Student: The target is the Gp84-like domain-containing protein from Eagleeyevirus: MFTLTVVDTNKADKRAEVKGSRVEVLLDHIEAVAARNDCTIVHVVDREYGEVFKNGKVVGRWIITDDKAPTIVNRAMVEAVYLRPGDVIVRNDFVRTVTNVNYHPVQGEVSISCEYETVNGKSGETLRFSTHEKIKKLDLAS

The starting minibinder is: MKELREEVREALAGSRVMRIIAQLAFLDYIEGASREEAARSARRFLKRNFPDIPIVQRFLREVERAGGGDEELMEFLAYWRRR

Predicted starting complex, target first:
Amino acid sequence: MFTLTVVDTNKADKRAEVKGSRVEVLLDHIEAVAARNDCTIVHVVDREYGEVFKNGKVVGRWIITDDKAPTIVNRAMVEAVYLRPGDVIVRNDFVRTVTNVNYHPVQGEVSISCEYETVNGKSGETLRFSTHEKIKKLDLAS
Amino acid sequence: MKELREEVREALAGSRVMRIIAQLAFLDYIEGASREEAARSARRFLKRNFPDIPIVQRFLREVERAGGGDEELMEFLAYWRRR
């Protein structure tokens, strides 16, 4: 199962999602919709993603995804005290998986133990936050 | 460049972090970032998360050197968002 996502360039929160059994079905769909709206479809990477043109200007973007692949379904800033083992976080362009959360109420701090991949296997580090300090968390689904 | 991409794919086979980086780049793009902005962010993530993998660092240097390197990187990342 595949999903076609189309987003309006001027209205970033406006999006349409269409599911299809094959990529070809989704490509045929967007070509038909574009034709009805006097738009043309441009492939930036063939069959993967690209742009929607009208009157020589980009008016939208499209992407086709495979629904079987693990997919980021949400990203949000959350308070560190609410993190749990297994959470995936991003800080300073590091991607880390939380392994332990230790709350230190007297100091008003949270220690986040996390792991990451190296060429030699998994490694770990501990990050310290103020109790209510926010960090980016990724929600994954597959 | 083709051979470098294949070597990077083999070096990072099964990497969850690489899949996440690719998906962040495409999420940024579909949400309104330019290709150049999404590629620049992906390069930072790759440098930060795989500093010890020489073939990845060589690939990133070639992307930065080449005209059209941002397009090359986004094409390469498309492979990963399905893994």

All structures here are models, so every effect on binding is a prediction, not a measurement.

The first round is R19I, at a binder arginine in helix 2 with no steady target contact. What happens?

Tutor: Predicted binding is essentially unchanged. Ile19 only grazes the target's Pro70, apparently too little to matter, so the starting design remains the baseline.

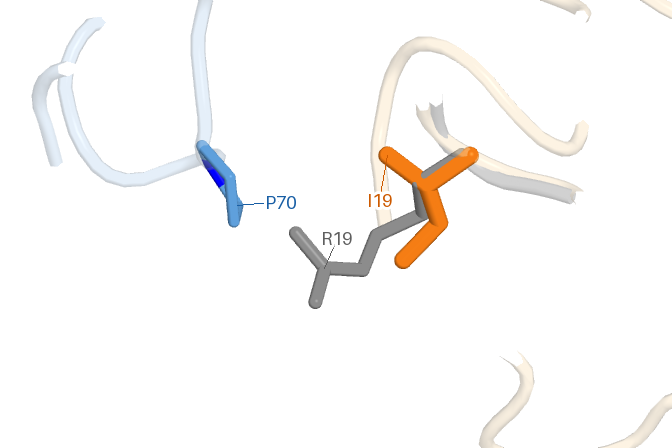
R19I beside the target's Pro70, with the old side chain gray, the new one orange and target residues blue. Each close-up shows one of several predicted models, with close polar atoms joined by dashes; the description keeps to bonds found in a majority of the models.

Student: What about L24Q? The binder's Leu24, also in helix 2, packs against the target's Ile72 and Leu138.

Tutor: It ranks worse and is dropped. Gln24 keeps the Leu138 contact but loses Ile72. A polar amide probably suits these greasy side chains less well than leucine does.

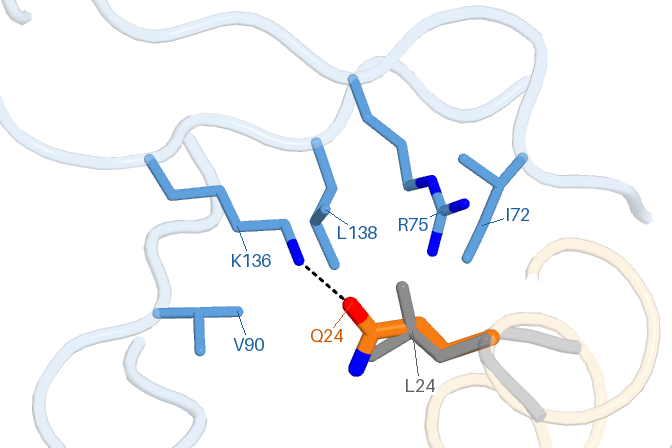
L24Q with the target's Ile72, Arg75 and Leu138.

Student: Next is L27E/R35V/A78F. The binder's Leu27, Arg35 and Ala78 rest against the target's Arg75, Val44 and Val45, respectively.

Tutor: The trio comes out behind in the prediction, so the baseline stands. Glu27 pairs with the target's Arg15, Val35 loses contact, and Phe78 lies against the target's Glu48, Tyr49 and Ile63. The binder's Arg81 loses its Glu48 salt bridge and its hold on Ile63 and Ile64. The bulky ring may crowd it out, though no edit is tested separately.

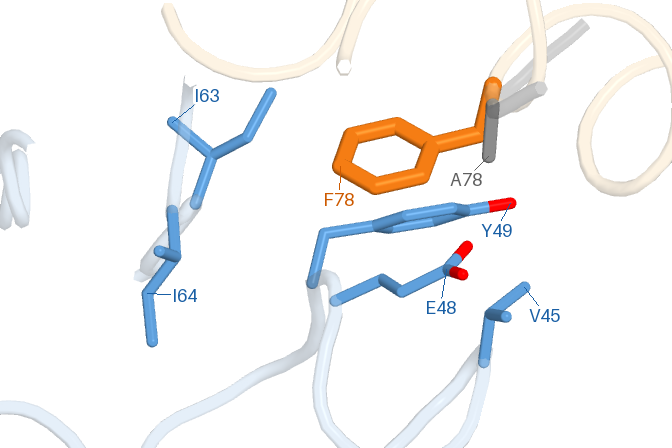
A78F with the target's Val45, Glu48, Tyr49 and Ile63.

Student: And F45M, in helix 3? The binder's Phe45 packs against the target's Val90, Asp93 and Val95.

Tutor: It ranks better and becomes the baseline. Met45 touches only Asp93, while the binder's Arg48 gains a salt bridge to that aspartate. A flexible chain may let its neighbors settle, but the contacts alone don't explain the gain.

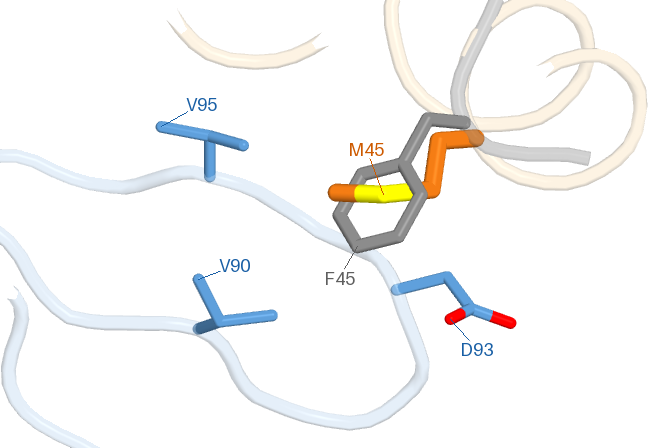
F45M with the target's Val90, Asp93 and Val95.

Student: Then L24A/R48A/N49Y. Besides Leu24, this replaces the binder's Arg48, which engages the target's Asn92, Asp93 and Phe94, and Asn49, which hydrogen-bonds to the backbone of Asp93 and Val95.

Tutor: This is expected to reduce affinity and is discarded. Ala24 hardly reaches the target, Ala48 retains only Phe94, and Tyr49 keeps the bond to Val95 but loses the one to Asp93. Thinner packing and lost polar contacts could both contribute.

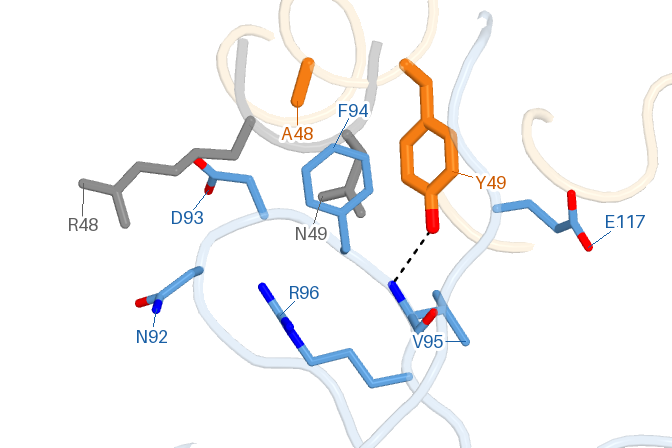
N49Y and R48A with the target's Asn92, Asp93, Phe94 and Val95.

Student: How does L27M fare? The binder's Leu27 now lies against the target's Ile72 and Arg75.

Tutor: It ranks about level, and leucine stays. Methionine touches the same residues, suggesting that either nonpolar chain can cover this patch.

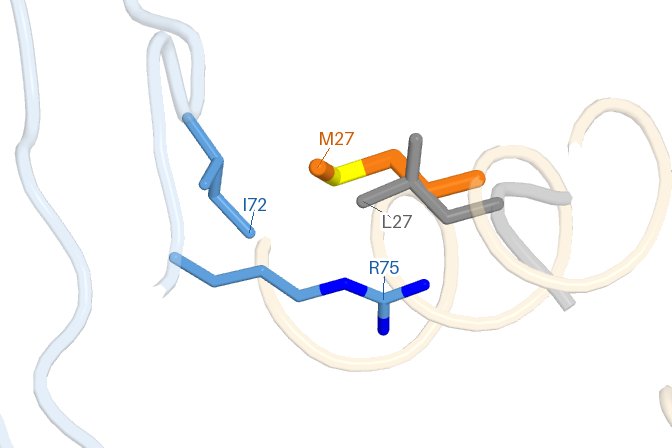
L27M with the target's Ile72 and Arg75.

Student: What of I30M? The binder's Ile30, in helix 2, packs against the target's Val7, Arg61, Trp62 and Ile63.

Tutor: The design is predicted to bind more tightly and becomes the baseline. Met30 keeps those partners and adds the target's Thr5, so a longer, unbranched chain probably fills the site better. The binder's Arg19 also gains a hydrogen bond to the target's Pro70 backbone, and Arg35 a salt bridge to its Glu51.

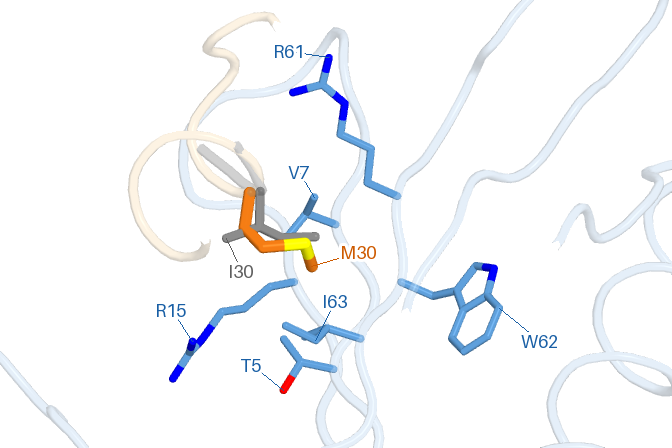
I30M with the target's Thr5, Val7, Arg61, Trp62 and Ile63.

Student: And I55V, at a binder position in helix 4 with no lasting target contact?

Tutor: The prediction is about the same, so the edit isn't kept. Valine makes no steady contact either, and the interface seems indifferent to the missing carbon.

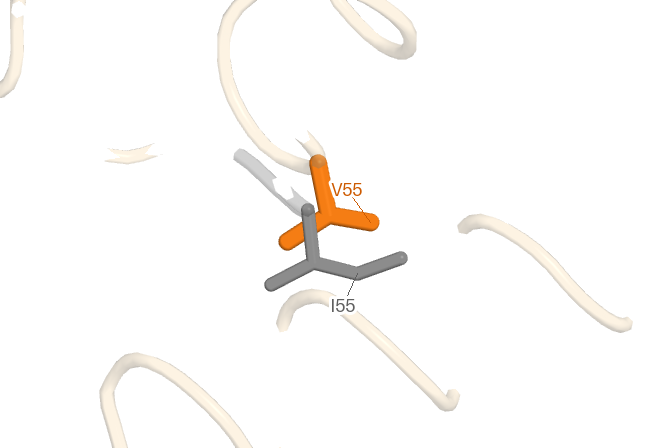
I55V, with no target residue near enough to draw.

Student: Now L24M/R35T/N49L. The binder's Leu24 packs on the target's Ile72 and Leu138, Arg35 pairs with Glu51, and Asn49 bonds to the backbone of Asp93 and Val95.

Tutor: It ranks far worse and is set aside. Met24 shifts to the target's Val90, Thr35 loses contact, and Leu49 keeps only its packing on Phe94. Leucine's side chain cannot hydrogen-bond, which plausibly hurts at an exposed strand edge, but the blame can't be divided.

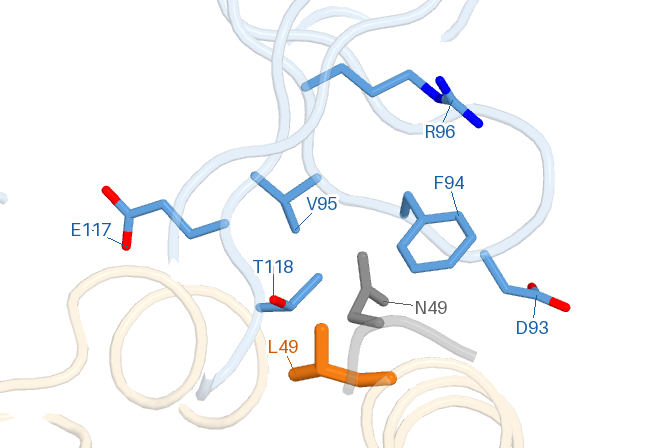
N49L with the target's Asp93, Phe94 and Val95.

Student: What about R16K/G67P/R82Q? The binder's Arg16 hydrogen-bonds to the target's Thr97, Gly67 sits in a loop without target contact, and Arg82 pairs with the target's Glu48 and touches Asp66.

Tutor: Predicted binding is improved, and all three enter the baseline. Lys16 keeps the Thr97 bond. Gln82 trades the salt bridge for packing on Thr65 and Asp66 and a hydrogen bond to the Asp66 backbone, while the binder's Arg81 gains a bond to Thr65. Pro67 makes no contact but might stiffen its loop. Which edit helps remains unresolved.

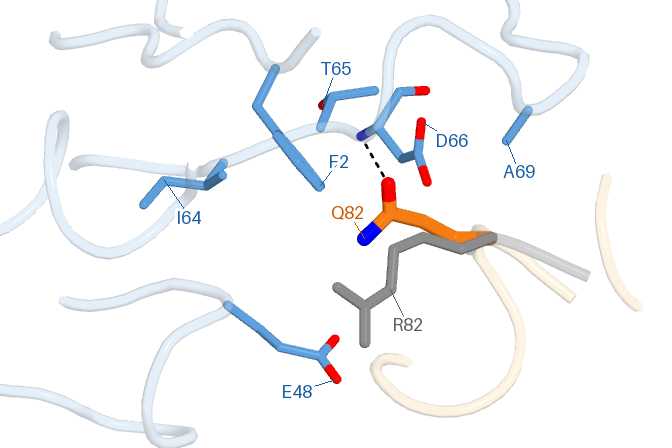
R82Q with the target's Glu48, Thr65 and Asp66.

Student: Then K16E, reversing the charge of the binder residue bonded to the target's Thr97?

Tutor: It ranks much the same, so lysine stays. Glu16 loses that bond and uses its backbone to reach the target's Glu117. Charge here appears to matter little.

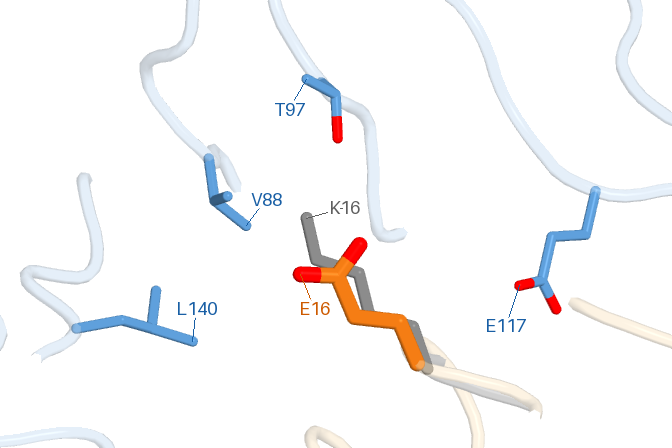
K16E with the target's Thr97 and Glu117.

Student: And R48M? The binder's Arg48 bonds to the target's Asn92 backbone and packs along Asp93 and Phe94.

Tutor: Predicted binding holds steady, and the baseline with it. Met48 preserves the packing without the hydrogen bond, suggesting that arginine's charged tip is dispensable here.

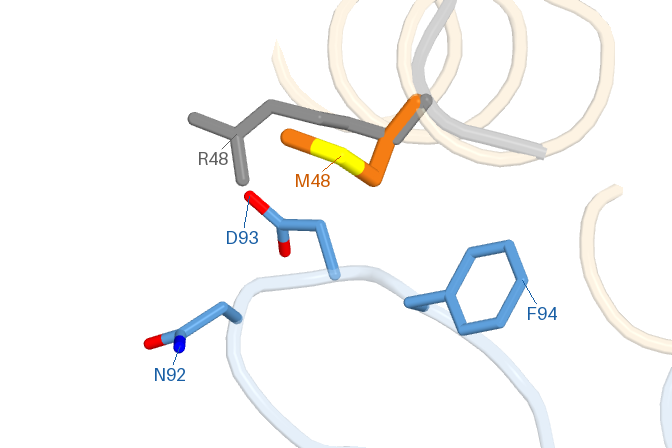
R48M with the target's Asn92, Asp93 and Phe94.

Student: What does D52H do, where the binder's loop residue Asp52 touches the target's Val119?

Tutor: It comes out about even and isn't adopted. His52 touches the same valine, so this contact probably doesn't depend on a negative charge.

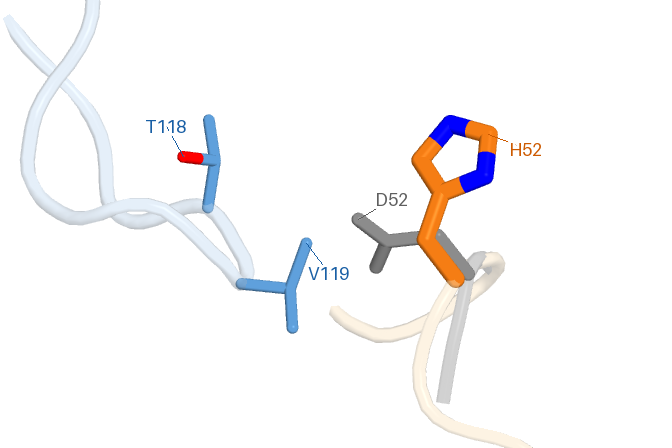
D52H with the target's Thr118 and Val119.

Student: Next is S15K/R19W/Q82Y. The binder's Ser15 brushes the target's Glu117, while Arg19 and Gln82 bond to the backbone of its Pro70 and Asp66, respectively.

Tutor: This is predicted to bind more weakly and is dropped. Lys15 bonds to the target's Thr118 backbone, Trp19 spreads over Pro70, Thr71 and Leu140, and Tyr82 meets Thr65 and Ala69. Both earlier backbone bonds vanish, and the aromatic packing may not repay them, though the edits aren't separated.

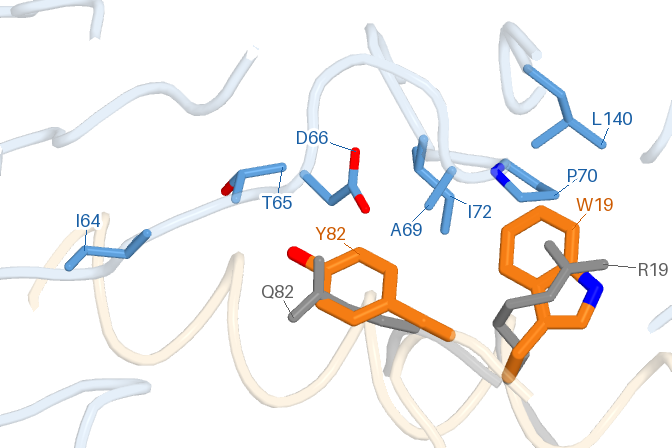
Q82Y and R19W with the target's Thr65, Asp66, Ala69, Pro70 and Leu140.

Student: How about I21K? The binder's Ile21, in helix 2, only skims the target's Val95.

Tutor: It comes out far behind in the prediction, so isoleucine stays. Lys21 bonds to the target's Asp93 backbone and packs on Val95, but the binder's Val17 and Ile20 lose contact with Val95 and Val88, respectively. A charge in these nonpolar surroundings may be costly, or Ile21 may support the binder's own fold.

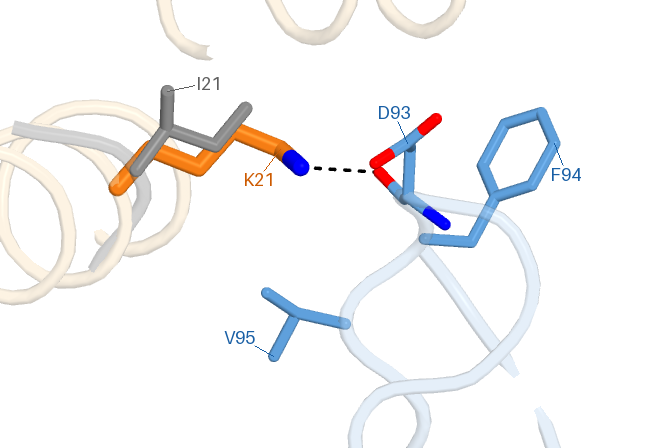
I21K with the target's Asp93, Phe94 and Val95.

Student: And R19A/I20V/S34N? The binder's Arg19 holds the target's Pro70, Ile20 packs on Val88 and Val95, and Ser34 is just within reach of Arg61.

Tutor: It ranks much worse and is rejected. Ala19 loses contact, Val20 reaches only Val95, and Asn34 still just grazes Arg61. The binder's Arg35 also loses its salt bridge. Shortening two neighboring side chains probably loosens helix 2 against the target, but no single edit can be blamed.

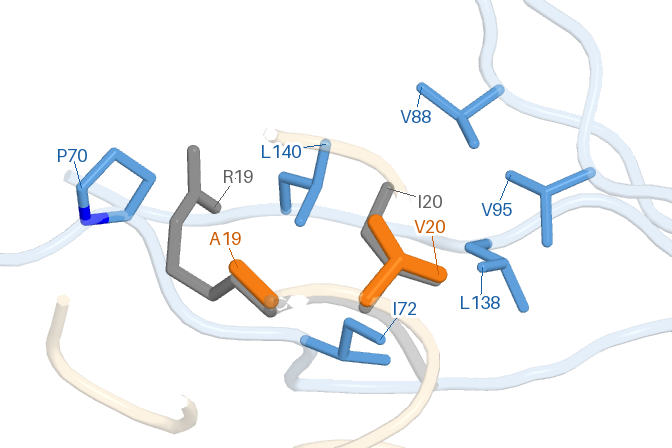
I20V and R19A with the target's Pro70, Val88 and Val95.

Student: Which design is best overall?

Tutor: The one carrying F45M, I30M and R16K/G67P/R82Q. It ranks far better than the start, with a confidently predicted interface: MKELREEVREALAGSKVMRIIAQLAFLDYMEGASREEAARSARRMLKRNFPDIPIVQRFLREVERAPGGDEELMEFLAYWRQR

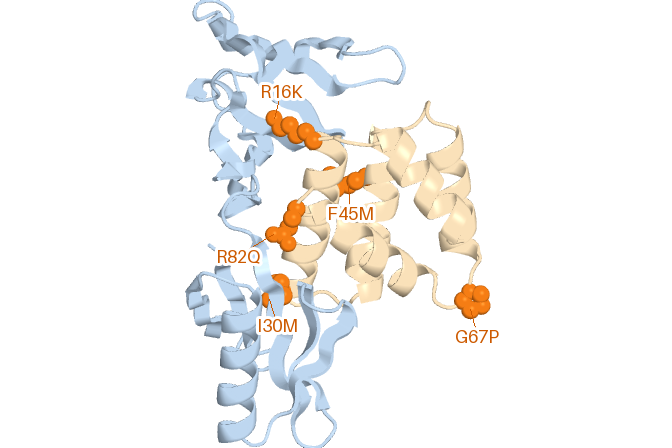
The final complex, with the target pale blue, the binder pale orange and the changed side chains as orange spheres.

Student: So what does this target want from a binder?

Tutor: The predictions favor nonpolar side chains along binder helix 2: leucine at 24 against the target's Ile72 and Leu138, leucine or methionine at 27, methionine at 30 near Trp62, and isoleucine at 21 and probably 20. In helix 3 they prefer methionine to phenylalanine at 45.

Polar groups in the best model often hold the target's backbone: Gln23 at Pro70 and Ile72, Asn49 at Asp93 and Val95, Arg81 at Glu48 and Ile64, and Gln82 at Asp66. The binder's Asp28 and Glu31 pair with the target's Arg75, though they, Gln23 and Arg81 are never edited. Binder positions 16, 48, 52 and 55 tolerate the single edits tried.

The predictions argue against lysine at 21 and glutamine at 24. Less certainly, since the evidence comes from combined edits, they disfavor replacing Asn49, shortening Arg35, or putting aromatic rings at 19, 78 and 82.